# Nanobody design against a metagenomic tail protein

Target, a tail protein from metagenomes (possibly a single domain of it): MANRMLRWYIEGQIGRPKTEVAGTHTLDVDYIPVRVAMTARIASKGDDSTIVDITADNVSIFSDRPALDSQNVKVWTTIPGNVIRKDSVMRLDIVQVANLTYCRDLTIELELSEA

Starting nanobody (both chains are numbered sequentially): EVQLVESGGGLVQPGGSLRLSCAASGRTSDIYLMAWFRQAPGQEREFVAGIFVKRGRTLYADSVRGRFTNSRDNSKNTLYLQMNSLRAEDTAVYYCAAIGERARYVTLKPESFDYWGQGTLVTVSS

Structure prediction before any mutation:
């Protein structure tokens, strides 16, 4: 059973909250989310993190949304093993941005395993 | 309608084993996921183990992974939970539950499950 990777890439400064920030992915079968990774080419500065959400048909897949701080360490977040049904539309949102300087060139990767 | 009936609970010493059974009857072709939940006194029901009926993929709560094995006999529509290396914290009423094929969102929380058994008590006591 091979895992599927969904990727979102946002070029430039991550400077404001925004919904649907790099297009969507539609699922071809049922999946269980496994892990999420969040990295930026250029780190933010300040006390606030860059926080994202991923939704399946407008419902968040996270109990705690992934956050990337000024240390810019690649984040791998264990997510609940909820089932996401075939034909769900997966969307990335920026929920919060950093407070001094913004991170740049953000990549989000979601690993899914077939249910 | 789907009916679920659990059996196999009982008293066991720590380190011991038990095998729970859940017999499903009625419109069992409509079942998407079967699962075991448990509830200790004063606690909410928690997910223990699940199995997708079609592909047989199994899911386990972290607290039971490696100790419990979920399996299903398709010819008898029976779900089994083999519980090994039992601990005092495994003491609970164990419930069989099922999600039907029409469910749009499937979470491992009790509110997502359409059908429930009556429960079987497992006591792990030294």
């Amino acid at each position: 059973m091979a895992n599927r990777m969904l990727r979102w890439y946002i070029e430039g400064q991550i400077g404001r909250p925004k919904t649907e920030v790099a297009g969507t992915h539609t699922l071809d079968v049922d999946y269980i989310p496994v892990r999420v990774a969040m990295t930026a080419r250029i780190a933010s500065k300040g006390d606030d993190s860059t926080i994202v959400d991923i939704t399946a048909d407008n419902v968040s897949i996270f109990s705690d949304r992934p956050a990337l701080d000024s240390q810019n360490v690649k984040v791998w977040t264990t997510i609940p093993g909820n089932v996401i049904r075939k034909d769900s539309v997966m969307r990335l949102d920026i929920v919060q941005v950093a407070n001094l300087t913004y991170c740049r060139d953000l990549t989000i990767e979601l690993e899914l395993s077939e249910a | 309608e789907v009916q679920l009936v659990e059996s196999g609970g009982g008293l066991v010493q720590p380190g011991g084993s038990l095998r729970l059974s859940c017999a499903a009857s009625g419109r069992t072709s409509d079942i998407y996921l079967m699962a075991w939940f448990r509830q200790a006194p004063g606690q909410e029901r928690e997910f223990v183990a699940g199995i997708f009926v079609k592909r047989g993929r199994t899911l386990y709560a972290d607290s039971v992974r490696g100790r419990f094995t979920n399996s299903r006999d398709n010819s008898k529509n029976t779900l089994y939970l083999q519980m090994n290396s039992l601990r005092a914290e495994d003491t609970a009423v164990y419930y069989c539950a099922a999600i039907g094929e029409r469910a749009r969102y499937v979470t491992l929380k009790p509110e997502s499950f359409d059908y429930w058994g009556q429960g079987t008590l497992v006591t792990v006591s030294s």

All structures and binding effects here are computational predictions, not experimental measurements.

## Round 1

Mutating nanobody tyrosine 32 to arginine gives a large predicted loss. In the starting design, this CDR1 tyrosine hydrogen-bonds to target Asp30 and rests against target Val83 and Arg85. The variant cannot be placed reliably, so its contacts are unknown. Arginine could pair with the aspartate, but it probably fits less well than the ring and brings positive charge near target Arg85.

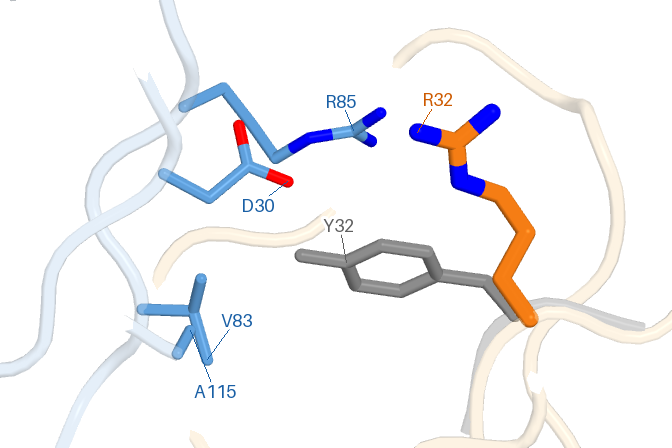
Tyrosine 32 to arginine, overlaid on the earlier pose near target Asp30, Val83 and Arg85, with the old side chain gray, the new one orange and target residues blue. In every panel, a dashed line is a polar contact in that particular model; the text follows the consensus of the predictions, so the two can differ.

## Round 2

With arginine 57 changed to alanine, the nanobody is predicted to bind much more weakly. This CDR2 arginine hydrogen-bonds to target Ser113 and the backbone of Glu114, and lies against the terminal Ala115. The variant's pose is uncertain, but a methyl group has neither that reach nor any hydrogen-bond donor, which likely explains the loss.

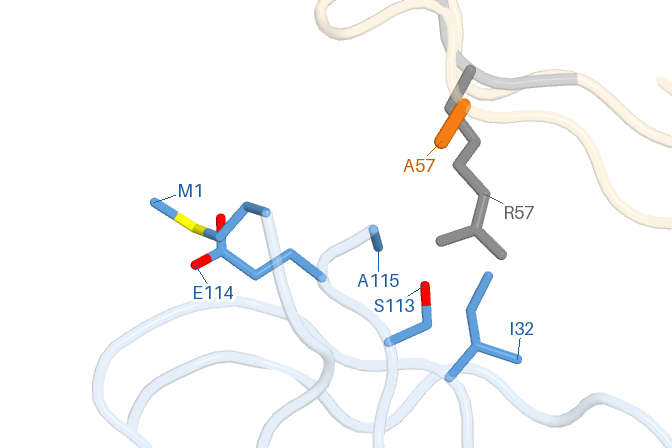
Arginine 57 to alanine, with target Ser113, Glu114 and Ala115.

## Round 3

Tyrosine 32 to histidine, arginine 55 to tyrosine, glutamate 101 to aspartate and threonine 107 to histidine are together computed to be unfavorable. No dependable pose emerges. The mutations disturb nanobody Tyr32 and remove Arg55, which hydrogen-bonds to the backbone of target Glu114 and Ala115. In CDR3, Glu101 only grazes target Arg85, and Thr107 leans on target Asn82. Any of the four could contribute to the loss.

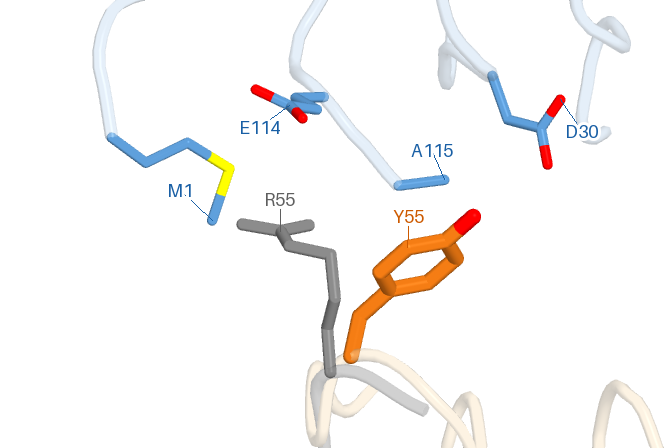
Arginine 55 to tyrosine, overlaid on the earlier pose near target Glu114 and Ala115.

## Round 4

Arginine 57 to lysine, glutamate 101 to lysine, arginine 104 to glutamine and tyrosine 105 to histidine leave predicted binding about the same. Nanobody Lys57 keeps the contacts with target Ser113 and Ala115 but loses the bond to the Glu114 backbone, suggesting that a long, positive donor can do much of arginine's job. Nanobody Gln104 gives up a salt bridge to target Asp57, Lys101 remains marginal, and His105 makes no lasting contact. Offsetting effects cannot be excluded, and the starting design remains the running best.

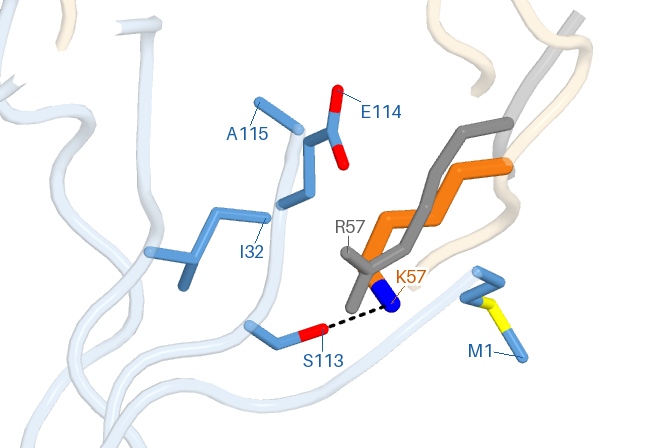
Arginine 57 to lysine, with target Ser113, Glu114 and Ala115.

## Round 5

Arginine 55 to phenylalanine produces a large predicted loss. The variant's placement is unresolved, but phenylalanine cannot donate arginine's hydrogen bonds to the backbone of target Glu114 and Ala115. This acidic chain end probably suits a positive, flexible partner better than an aromatic ring.

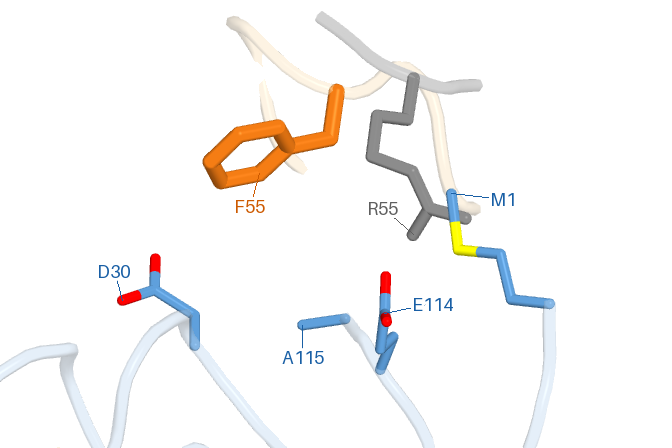
Arginine 55 to phenylalanine, with target Glu114 and Ala115.

## Round 6

Changing leucine 108 to phenylalanine brings a large predicted gain. The CDR3 leucine only brushes target Gly81 and Asn82, whereas the phenylalanine settles against both and against Val83. A broad, flat ring plausibly covers the exposed surface beside the glycine better.

Elsewhere, nanobody Arg55 gains a salt bridge to target Glu114, and nanobody Glu101 gains a backbone hydrogen bond with target Arg85. Nanobody Thr107 loosens from target Asn82. This variant becomes the running best, carrying Phe108 forward.

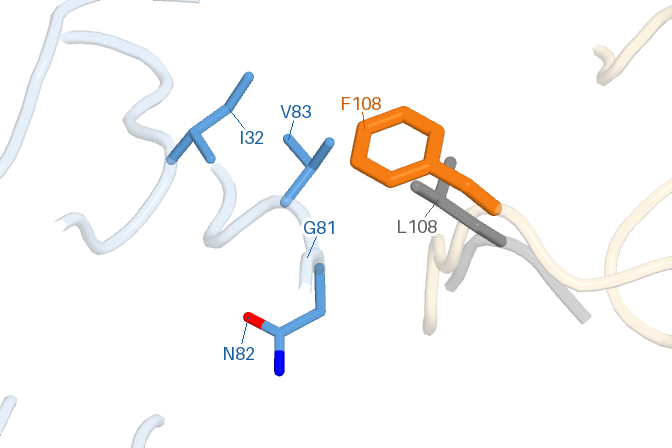
Leucine 108 to phenylalanine, with target Gly81, Asn82 and Val83.

## Round 7

Tyrosine 32 to tryptophan is computed to be strongly unfavorable. The tyrosine sits among target Asp30, Val83 and Arg85, still hydrogen-bonded to the aspartate. The variant has no trustworthy pose. Since both tryptophan and arginine fare poorly, the site seems to need tyrosine's particular size and hydroxyl placement.

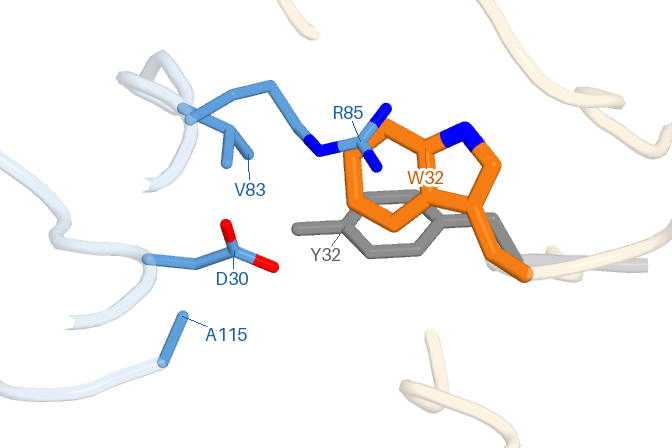
Tyrosine 32 to tryptophan, with target Asp30, Val83 and Arg85.

## Round 8

A variant with phenylalanine 52 to tyrosine, leucine 59 to tryptophan, glutamate 101 to asparagine and tyrosine 105 to alanine is predicted to bind far more weakly. In CDR2, Phe52 touches target Ile32, Val83 and Ala115, and Leu59 also meets that isoleucine. Larger residues may crowd this nonpolar patch. Nanobody Asn101 cannot keep the salt bridge that glutamate now makes with target Arg85, and Ala105 removes a ring from target Val59. With the pose uncertain, these possible causes cannot be separated.

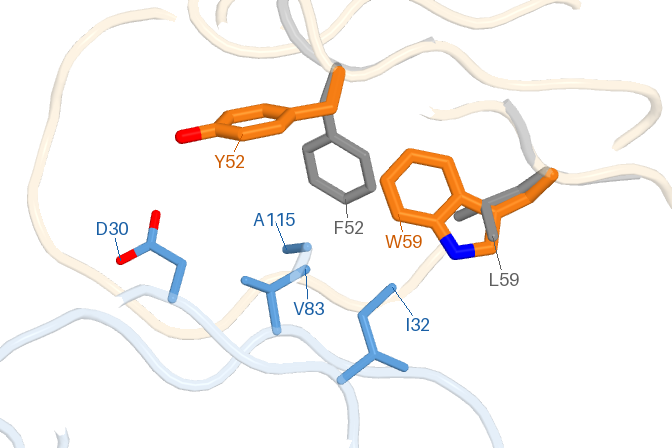
Phenylalanine 52 to tyrosine and leucine 59 to tryptophan, overlaid on the earlier pose near target Ile32, Val83 and Ala115.

## Round 9

Arginine 55 to phenylalanine, now in the Phe108 background, gives a large predicted loss. Here the arginine supplies a salt bridge to target Glu114 as well as hydrogen bonds to the target backbone. The variant again cannot be positioned with confidence. Agreement with round 5 supports the inference that this site needs charge or hydrogen-bond donors.

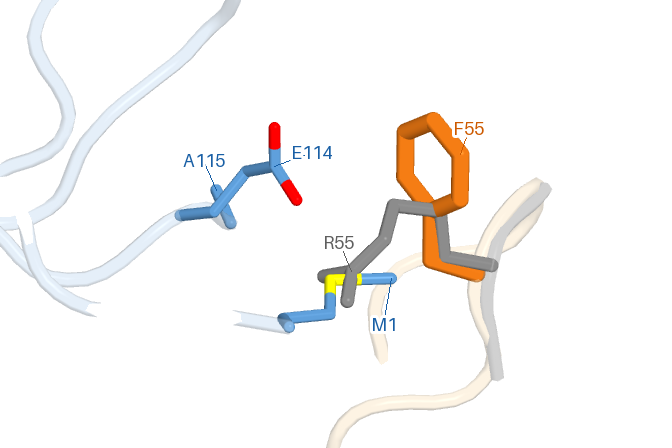
Arginine 55 to phenylalanine, with target Glu114 and Ala115.

## Round 10

Arginine 102 to aspartate makes essentially no predicted difference. Neither CDR3 side chain stays in touch with the target, which probably explains why reversing the charge is tolerated. Neighboring Glu101 loses its backbone hydrogen bond with target Arg85 without evident cost. The mutation is not carried forward.

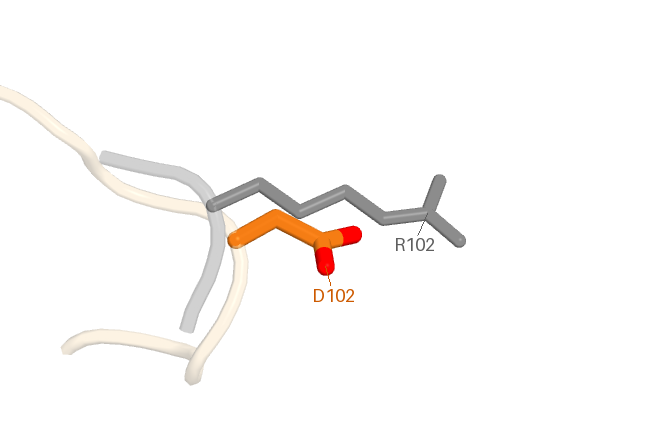
Arginine 102 to aspartate, with no target residue close enough to draw.

## Round 11

With phenylalanine 52 to isoleucine, tyrosine 105 to histidine, threonine 107 to histidine and aspartate 114 to serine, the nanobody is predicted to bind much more tightly. Where nanobody Tyr105 rested only on target Val59, histidine also reaches Ile61, Asn82 and Ile84, and hydrogen-bonds to Asn82. Nanobody His107 turns a glancing contact into a hydrogen bond with the backbone of target Ser60 and close contact with Ile61 and Asn82. Compact rings that can hydrogen-bond seem suited to this partly polar surface.

Nanobody Arg104 now lies along target Arg85, bonding backbone to backbone with it, and also hydrogen-bonds to the backbone of target Lys86. Nanobody Ile52 keeps target Val83 and Ala115 but releases Ile32, while position 114 stays off the interface. Nanobody Arg55 loses its bond to the target Glu114 backbone, and Val106 no longer nestles against target Val83.

The histidines are plausible contributors, but neither is tested alone, and His105 made no lasting contact in round 4. All four mutations enter the new running best.

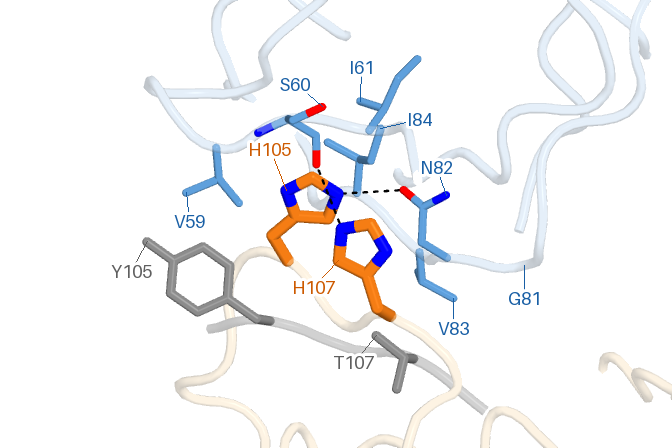
Tyrosine 105 to histidine and threonine 107 to histidine, with target Val59, Ser60, Ile61, Asn82 and Ile84.

## Round 12

Isoleucine 52 to phenylalanine, histidine 105 to tyrosine, histidine 107 to threonine and serine 114 to glutamine add up to a large predicted loss. Nanobody Phe52 regains target Ile32, and Val106 regains target Val83. However, positions 105 and 107 lose their hydrogen bonds and their contact with target Ile61. Nanobody Arg104 also leaves target Arg85, and Tyr32 slips off target Val83.

Position 114 remains out of contact, so the previous gain probably comes from positions 52, 105 and 107, in unknown shares.

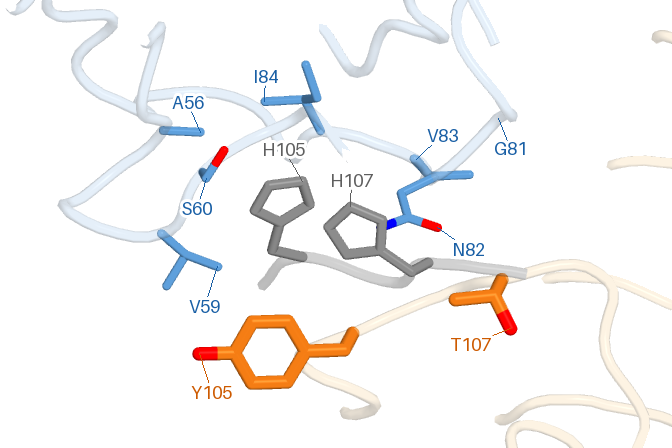
Histidine 105 to tyrosine and histidine 107 to threonine, with target Val59, Ser60, Asn82 and Ile84.

## Round 13

The combination of isoleucine 52 to valine, arginine 57 to aspartate, glutamate 101 to alanine and phenylalanine 108 to leucine is computed to be highly unfavorable. No reliable arrangement is found. Aspartate at nanobody position 57 would bring negative charge toward the target's acidic end, and Ala101 cannot form a salt bridge with target Arg85. Nanobody Val52 offers less nonpolar surface, and Leu108 undoes round 6. No single mutation can be assigned the loss.

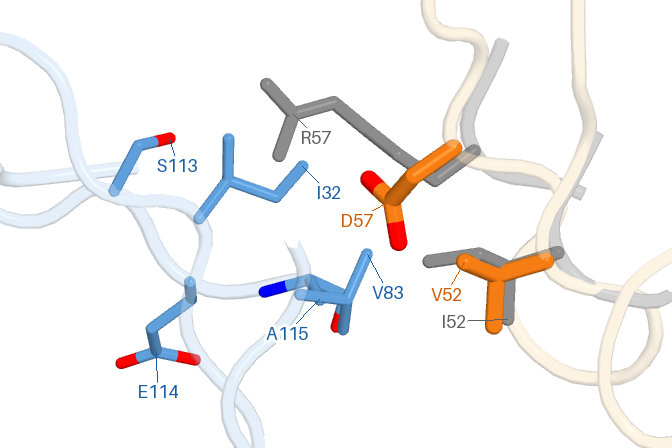
Arginine 57 to aspartate and isoleucine 52 to valine, with target Val83, Ser113, Glu114 and Ala115.

## Round 14

Tyrosine 32 to phenylalanine, arginine 104 to valine, valine 106 to leucine and phenylalanine 108 to tyrosine yield a large predicted loss. The pose is doubtful, so explanations are tentative. Nanobody Phe32 lacks the hydroxyl that bonds to target Asp30, and Val104 cannot supply side-chain hydrogen bonds where arginine reaches target Lys86 and Ser88. Nanobody Val106 and Phe108 bond backbone to backbone with target Val83 and Gly81, respectively, and larger side chains might disturb that pairing.

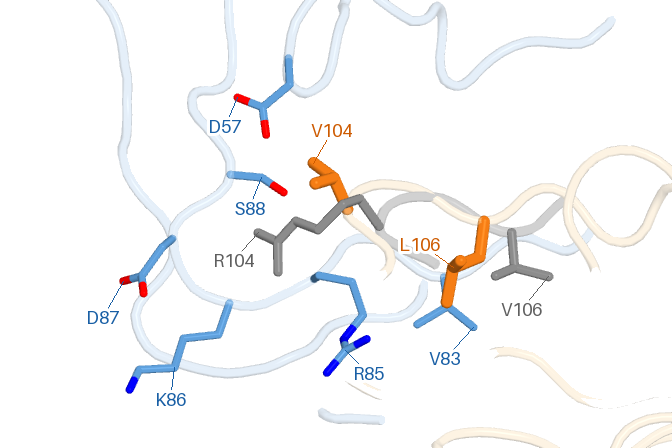
Arginine 104 to valine and valine 106 to leucine, with target Val83, Arg85, Lys86 and Ser88.

## Round 15

After tyrosine 32 to tryptophan, leucine 59 to arginine, glutamate 101 to aspartate and arginine 104 to asparagine, the nanobody is predicted to bind much more weakly. Its placement is unclear. Tryptophan at position 32 was already unfavorable alone and may be enough to explain this. In addition, nanobody Arg59 would put a charge against target Ile32, while the shorter Asp101 and Asn104 may fall short of target Arg85 and Ser88, respectively.

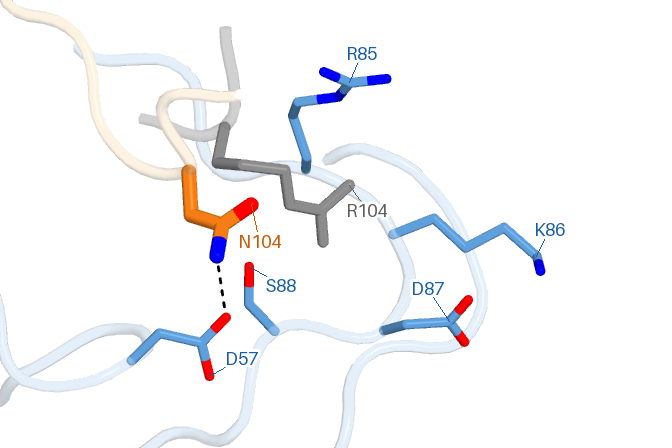
Arginine 104 to asparagine, with target Arg85, Lys86 and Ser88.

## Final design

The best design overall comes from round 11. It carries Ile52, His105, His107, Phe108 and Ser114, and is predicted to bind much more tightly than the starting nanobody, with a confidently modelled interface.

Final sequence: EVQLVESGGGLVQPGGSLRLSCAASGRTSDIYLMAWFRQAPGQEREFVAGIIVKRGRTLYADSVRGRFTNSRDNSKNTLYLQMNSLRAEDTAVYYCAAIGERARHVHFKPESFSYWGQGTLVTVSS

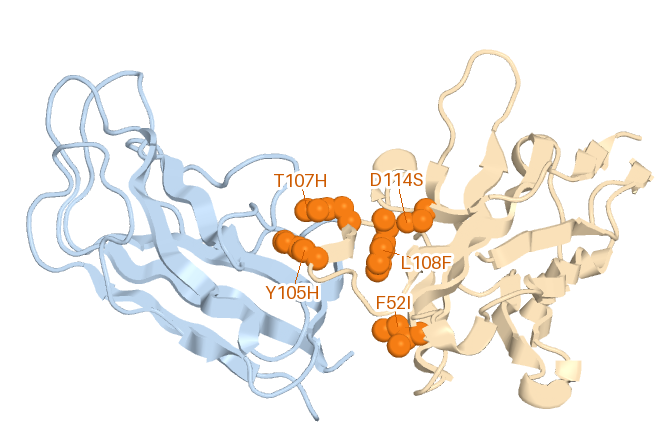
The final complex, with the target pale blue, the nanobody pale orange and side chains that differ from the start as orange spheres.

## What this target wants from a binder

The predictions favor a CDR3 that runs along target Gly81 to Arg85, pairing with its backbone through nanobody positions 104, 106 and 108. Phenylalanine at 108 is the one gain traced to a single mutation. Histidines at 105 and 107, favored as a group with Ile52, offer compact rings and hydrogen bonds around target Ser60, Ile61 and Asn82. Nanobody Glu101 and Arg104 supply long polar side chains near target Arg85, although replacements were tolerated in the starting design.

In CDR1, the predictions favor tyrosine at 32, facing target Asp30. In CDR2, they favor long, positive donors at 55 and 57 for the target's acidic end. Nonpolar residues at 52 and 59 cover target Val83 and Ile32, though neither position is tested alone. Nanobody positions 102 and 114 appear to matter little.

The clearest things to avoid are arginine or tryptophan at 32, phenylalanine at 55 and alanine at 57. Each removes a hydrogen-bonding side chain from the modelled interface and alone causes a large predicted loss.